How do you grip a patch of protein that is greasy and polar at once? This site, on a PqqD family protein from Ectothiorhodospiraceae, mixes tryptophan, tyrosine and valine with histidines and arginines, many of them set on strands. A binder has to cover the nonpolar surfaces while leaving the polar groups a partner or a path to water.

The target sequence is: MASAPDPNPATTQRCWQAATLPAAHIRQWEQRWVVYDHRSGETHLLEGAAGALFQWLHQAPRTEMELIEKCDRDWGQDVADAEAFTEQLLAELRRRQLVKERK

The starting design, a helical minibinder of 75 residues, is: SREEKIRPALNFAAALYLIIMESSGKEEDDDDVDELKELLKEVLKDDGVDVSEEELKELFEELREAVKERRRRRR

This is the structural model for those sequences.
């Protein structure tokens, strides 16, 4: 799918980070991640792309462009719009308070 | 409180244990059991809760019961 270039990249380059959780609180088995958030006492089950993206963000903060590029590279064959897909994953992770925008 | 930190940690360990048992064809391995016990101890220590070896043993038996209950409820 081809789309027009976005406006000023500097105004759309959001940076994301994962909540600071101890490494022991994030465990992966195949395509499932079990994440213990000691702050709320909640345990989250993340699957597939959501889990993978969370883990990648847990390693280091990433710009939204980097996240879109990763999702396109890893799952672009299965989705028509990598940007929308990425925004949906980030919204889910943000709702769970597992990621937040950095600034 | 101590109990408020223990219950969520047990829930986390139980969720992970269930996934491992489903993936491994439902055969419990002594290495997996030891790893889960160490994980539970580490998570509790991160939350400021030190457990004795006796308490850890009791908590793990509680973990096993929770997993057995979840497996009966068809997933």
């Amino acid at each position: 799918m081809a789309s027009a270039p976005d406006p000023n990249p500097a105004t759309t380059q959001r940076c994301w980070q994962a909540a600071t959780l101890p490494a022991a609180h994030i465990r992966q088995w195949e395509q499932r991640w079990v994440v213990y958030d000691h702050r709320s006492g909640e345990t989250h089950l993340l699957e597939g792309a959501a889990g993978a993206l969370f883990q990648w963000l847990h390693q280091a903060p990433r710009t939204e462009m980097e996240l879109i590029e990763k999702c396109d590279r890893d799952w672009g064959q299965d989705v028509a719009d990598a940007e929308a897909f990425t925004e949906q994953l980030l919204a889910e992770l943000r709702r769970r308070q597992l990621v937040k925008e950095r600034k | 409180s101590r109990e408020e930190k223990i219950r969520p940690a047990l829930n986390f360990a139980a969720a992970l244990y269930l996934i491992i048992m489903e993936s491994s064809g439902k055969e419990e391995d002594d290495d997996d059991v030891d790893e889960l016990k160490e994980l539970l101890k580490e998570v509790l220590k991160d939350d400021g809760v030190d457990v004795s070896e006796e308490e850890l043993k009791e908590l793990f038996e509680e973990l096993r019961e929770a997993v057995k209950e979840r497996r009966r409820r068809r997933r």

Every structure and outcome here is computed, and none has been confirmed by experiment.

At the start, the binder's first helix lays Pro8, Phe12, Leu16 and Ile19 along the target, from its Tyr36 to its Trp29. The second helix brings Leu39, Val43, Asp46 and Asp47 up to the target's Ala24, His25 and Tyr36. Each mutant is compared with the parent sequence, meaning the best design so far.

When Phe12Leu is introduced into the parent sequence, predicted binding is greatly weakened. The binder's Phe12, on the first helix, rests against the target's His25, Val34 and Tyr36, and with leucine there the binder can no longer be placed reliably. Leucine is still hydrophobic, so the likely loss is the reach and flat face of the ring. Phenylalanine stays.

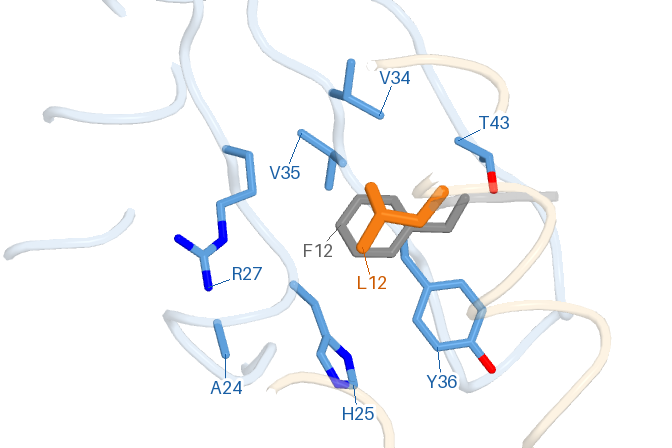
Phe12Leu, with the old side chain in gray, the new one in orange, and target residues including His25, Val34 and Tyr36 in blue. Each close-up shows one of several predicted models, with close polar atoms joined by dashes; only those that persist from model to model count as bonds in the text.

Owing to Asp47Lys, the modelled complex weakens sharply. Asp47, on the binder's second helix, hydrogen bonds to the target's Tyr36, while the mutant has no dependable binding arrangement. Lysine is longer, carries the opposite charge and cannot accept a hydrogen bond, any of which could matter. The replacement is dropped.

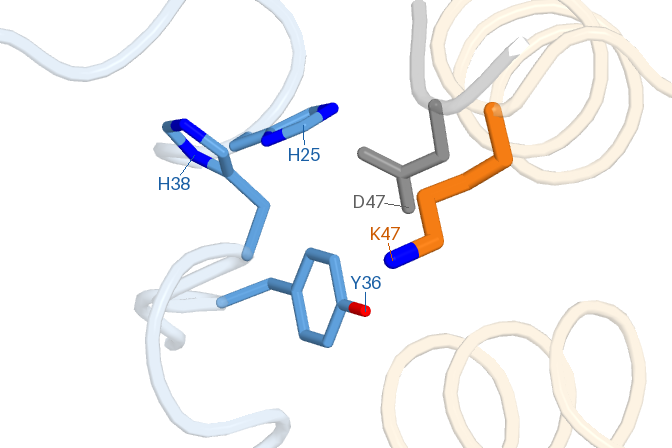
Asp47Lys beside the target's His25, Tyr36 and His38.

According to the prediction, Glu22Lys makes the binder worse at holding the target. Glu22, late in the first helix, forms a salt bridge with the target's Arg32, whereas lysine finds no lasting partner. Trading an attractive pair for like charges probably explains the decline, and glutamate is retained.

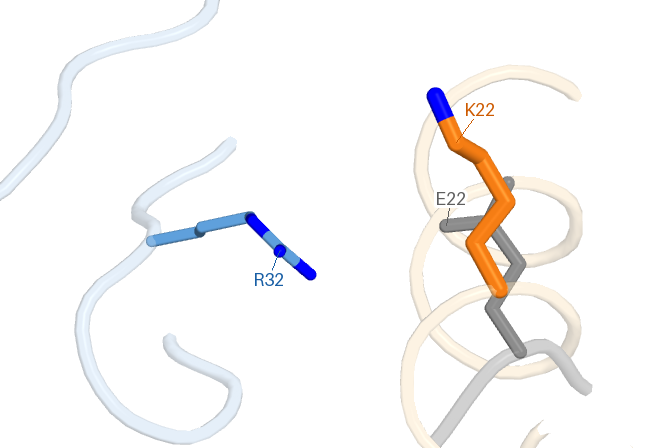
Glu22Lys beside the target's Arg32.

Honestly, the Asp46Tyr mutant looks like an improvement in the prediction. Aspartate at this second-helix position hydrogen bonds to the target's His25. Tyrosine gives up that bond and lies against the target's Pro22, His25 and His38. Proline and histidine rings are good partners for an aromatic face, and the broader contact appears to outweigh the lost bond. Tyr46 joins the parent sequence.

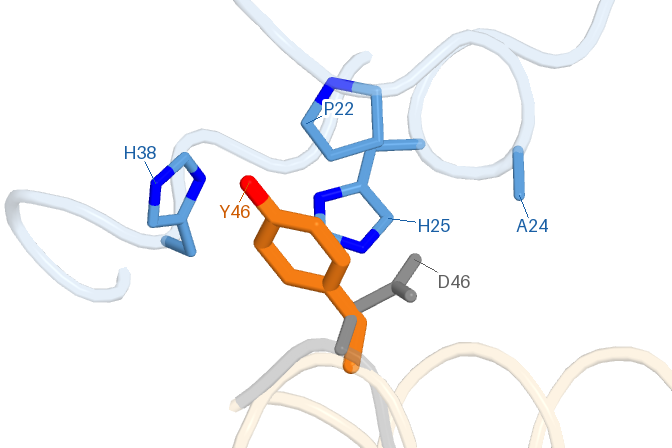
Asp46Tyr with the target's Pro22, Ala24, His25 and His38.

For the mutant combining Pro8Trp, Leu16Glu and Val43Ile, the predicted affinity declines steeply. In the parent sequence, Pro8 meets the target's Tyr36 and Gly41, Leu16 its Arg27 and Val34, and Val43 its His25 and Tyr36. The mutant yields no trustworthy complex to compare. Tryptophan or isoleucine might crowd the interface, or glutamate might bury a charge, but the blame cannot be assigned to any one. None is kept.

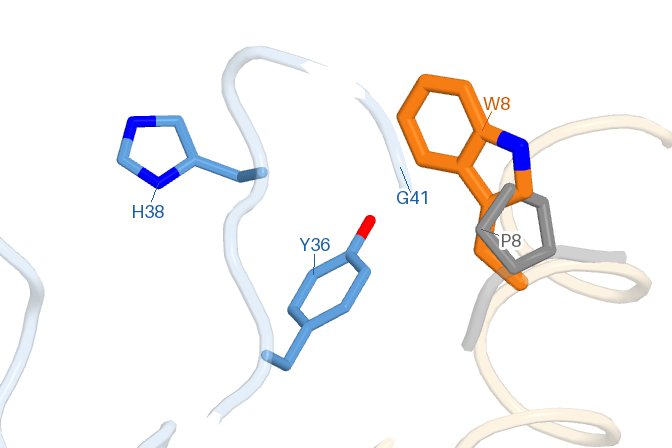
Pro8Trp near the target's Tyr36, His38 and Gly41.

When Leu39Phe enters the parent sequence, computed binding becomes much weaker. Leu39, on the second helix, leans on the target's Arg27, and with phenylalanine the binder's placement becomes uncertain. Aromatic rings can stack well on arginine, but this spot may lack room for a rigid ring. Leucine remains.

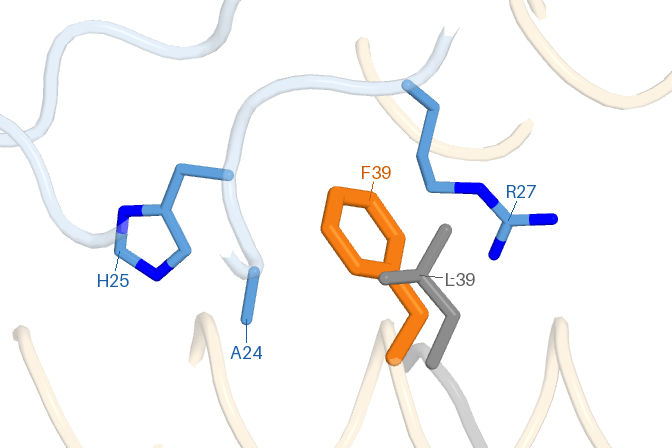
Leu39Phe near the target's Ala24, His25 and Arg27.

Owing to Phe12Tyr, the predicted complex strengthens. The ring keeps its contacts with the target's His25, Val34 and Tyr36, and the added hydroxyl hydrogen bonds to the target backbone at Ala24 and Ile26. Together with the leucine result, this suggests that the ring supplies the fit and the hydroxyl adds a polar anchor. Tyr12 is carried forward.

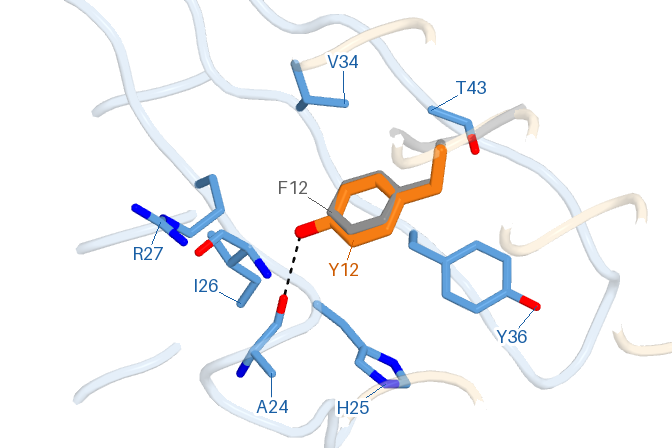
Phe12Tyr among the target's Ala24, His25, Ile26, Val34 and Tyr36.

According to the prediction, Leu16Phe makes the binder no better or worse at holding the target. Either side chain reaches from the first helix to the target's Arg27 and Val34. The binder's Ile19 also picks up contact with that valine, to no evident benefit. Leucine seems to cover the patch well enough, and it stays.

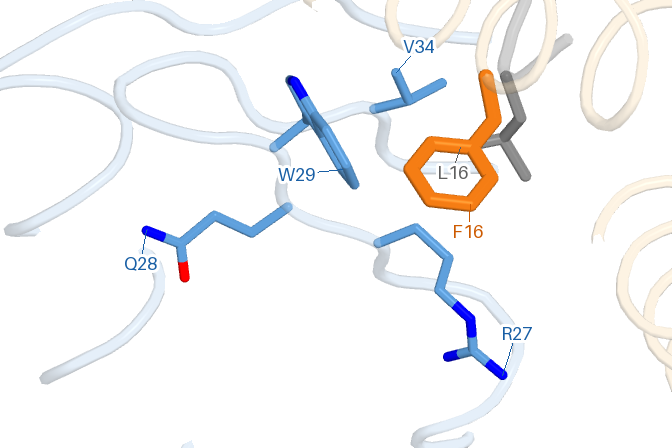
Leu16Phe with the target's Arg27, Trp29 and Val34.

The Glu35Gln mutant honestly looks like a wash in the model. Glu35, on the second helix, only grazes the target's Arg27, and glutamine makes no persistent contact, so there is probably little to lose. The hydrogen bond from the binder's Asp47 to the target's Tyr36 also disappears, without a clear cost. The parent sequence is unchanged.

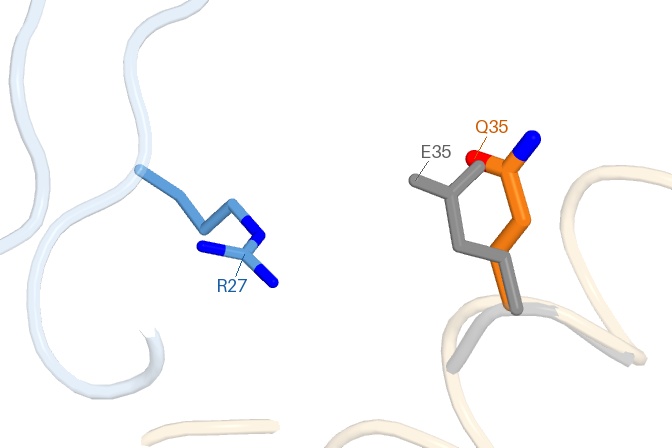
Glu35Gln near the target's Arg27.

For the mutant carrying Ile20Ala, Lys26Gly and Asp47Gln, the expected affinity improves. Alanine gives up the first-helix contact between Ile20 and the target's Trp29, and the binder's loop position 26 has no regular contact before or after. Gln47 preserves the hydrogen bond to the target's Tyr36 while also nestling against that ring and the target's His38. This extra contact is a plausible source of the gain, but no mutant isolates it. All three replacements pass into the parent sequence.

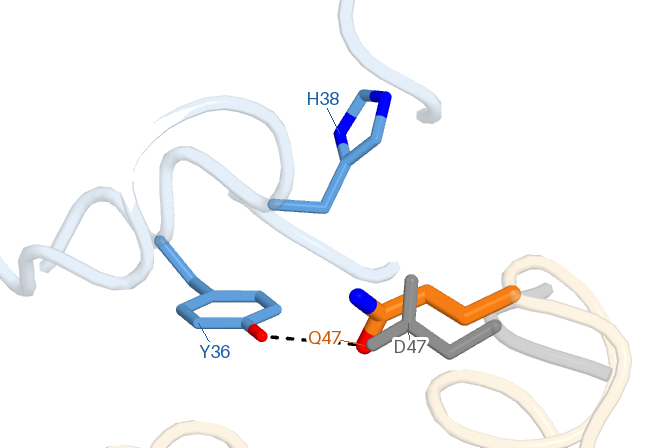
Asp47Gln beside the target's Tyr36 and His38.

When Pro8Glu is introduced, predicted binding falls a long way. Like proline, glutamate at this early first-helix position touches the target's Tyr36 and Gly41, and it adds a hydrogen bond to the tyrosine. Other contacts appear too, including a salt bridge from the binder's Glu35 to the target's Arg27, though the binder's Gln47 loses touch with the target's His38. The contacts do not explain so large a drop. One possibility is the cost of pulling a charged group partly out of water. Proline is retained.

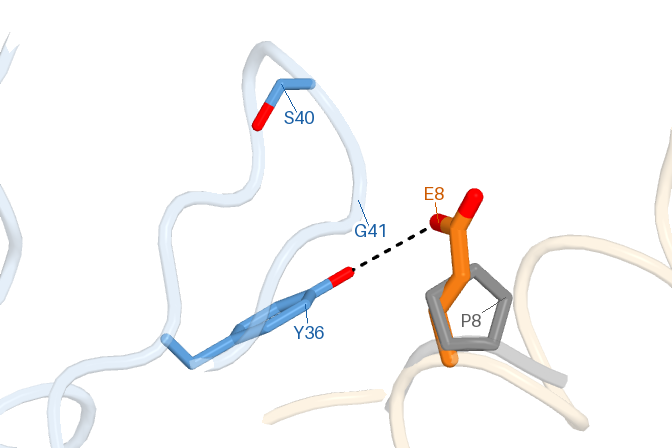
Pro8Glu with the target's Tyr36, Ser40 and Gly41.

Owing to Ala9Tyr, the computed complex weakens greatly. Ala9, on the first helix, just brushes the target's Tyr36, whereas tyrosine presses on both that ring and the target's His25 and hydrogen bonds to the histidine. Although some contacts are gained elsewhere, the binder's Pro8 leaves the target's Gly41, and the target's Tyr36 loses its contact with the binder's Val43 and its hydrogen bond to Gln47. The large ring seems to wedge its neighbors out of place, and alanine stays.

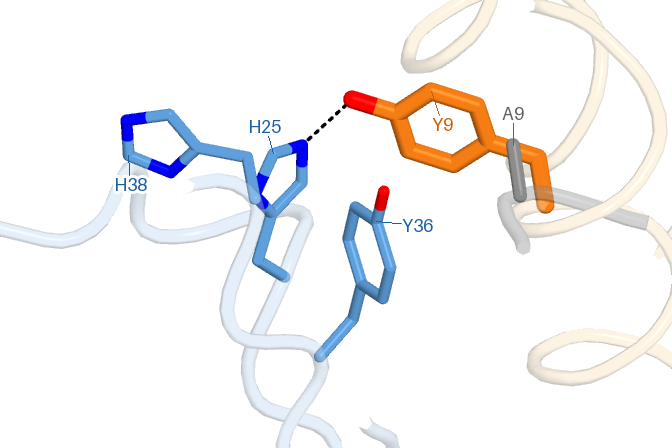
Ala9Tyr near the target's His25, Tyr36 and His38.

According to the prediction, Pro8Ser leaves the binder's hold about the same. Serine keeps the contacts with the target's Tyr36 and Gly41 and adds a hydrogen bond to the glycine's backbone. Set beside the glutamate result, this suggests that being small and uncharged matters more here than the proline ring or an extra hydrogen bond. The parent sequence keeps Pro8.

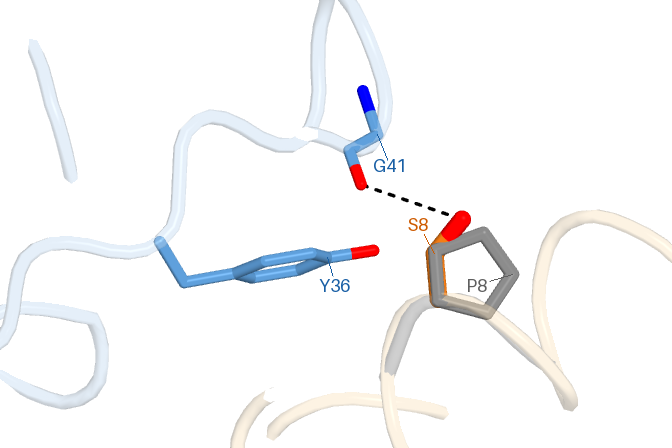
Pro8Ser beside the target's Tyr36 and Gly41.

Honestly, the Ala15Thr mutant looks like a draw in predicted binding. Ala15, on the first helix, hardly reaches the target's Val34 and Thr43, and threonine settles against both. The added contact may be offset by threonine's poorer fit to helical geometry. It is not carried forward.

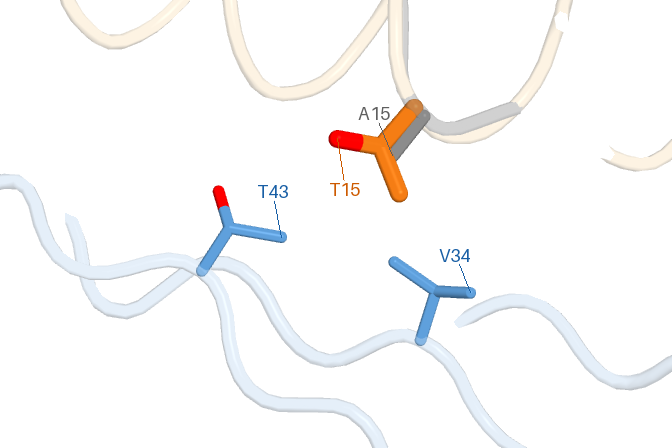
Ala15Thr with the target's Val34 and Thr43.

For the mutant with Ala9Arg, Ile19Trp and Gln47Tyr, the modelled affinity drops dramatically. Beforehand, the binder's Ala9 skims the target's Tyr36, Ile19 rests on its Trp29 and Arg32, and Gln47 engages its Tyr36 and His38. Afterward, no convincing bound arrangement emerges. Every replacement adds bulk, so crowding is a reasonable guess, but their effects cannot be separated. All are discarded.

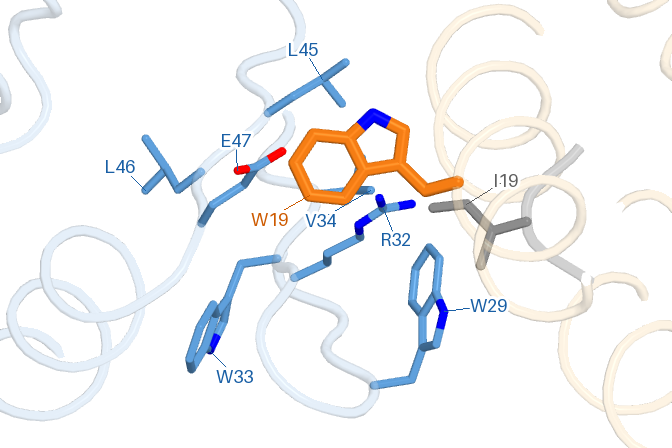
Ile19Trp among target residues including Trp29, Arg32 and Val34.

When Asp50Asn is introduced into the parent sequence, predicted binding is essentially unchanged. Neither side chain at this binder loop position stays in contact with the target, which is presumably why removing the charge matters so little. Aspartate remains.

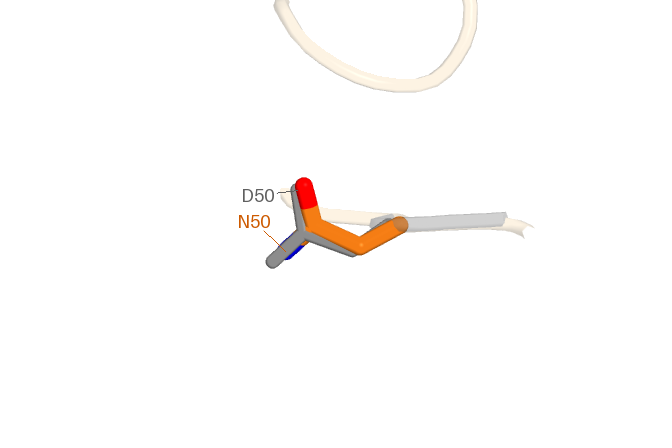
Asp50Asn, with no target residue close enough to be drawn.

With Arg74Ala, the modelled complex holds together much as before. This position lies on the binder's third helix, where neither arginine nor alanine engages the target, so a neutral result makes sense. Arginine is kept.

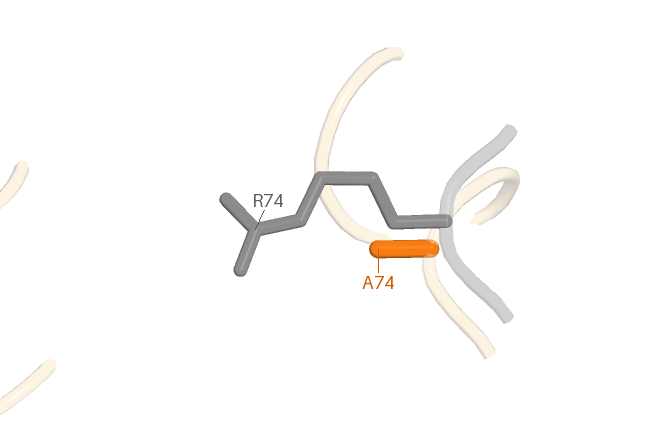
Arg74Ala, with no target residue near enough to appear.

The best design overall carries Phe12Tyr, Ile20Ala, Lys26Gly, Asp46Tyr and Asp47Gln. It is predicted to bind far better than the starting design, and its interface is modelled with confidence.

Its sequence is: SREEKIRPALNYAAALYLIAMESSGGEEDDDDVDELKELLKEVLKYQGVDVSEEELKELFEELREAVKERRRRRR

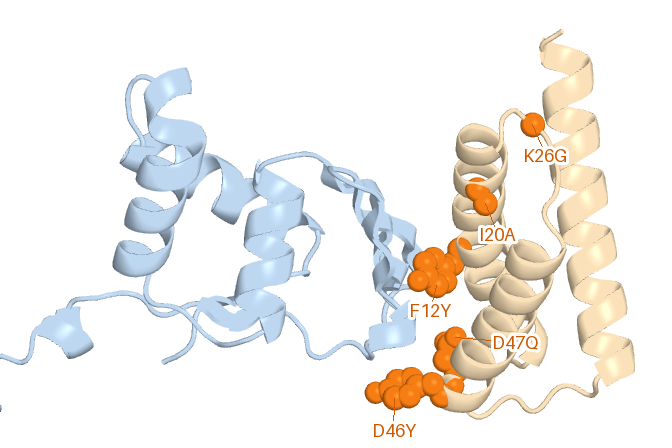
The whole final complex, with the target in pale blue, the binder in pale orange and the side chains that differ from the start as orange spheres.

So what does this target want? The predictions favor a binder that surrounds the target's His25 and Tyr36 with closely fitting, uncharged side chains. At binder position 12, that means tyrosine, whose ring covers the surface while its hydroxyl reaches the target backbone. At position 46, it means another tyrosine, spread across the target's Pro22, His25 and His38. Position 47 appears to suit a side chain that can accept a hydrogen bond, although glutamine is favored only as part of a combined change.

Around that center, the favored design keeps hydrophobic side chains at binder positions 16, 19, 39 and 43, with leucine or phenylalanine equally acceptable at 16. It also keeps a negative charge at position 22, opposite the target's Arg32, and small, neutral residues at positions 8 and 9.

The predictions argue against removing the ring at binder position 12, placing lysine at 22 or 47, putting glutamate at 8, or adding an aromatic ring at 9 or 39. They also give little reason to chase contacts for their own sake, since a new hydrogen bond near the target's Tyr36 can accompany much weaker predicted binding when the side chain that makes it is bulky or charged.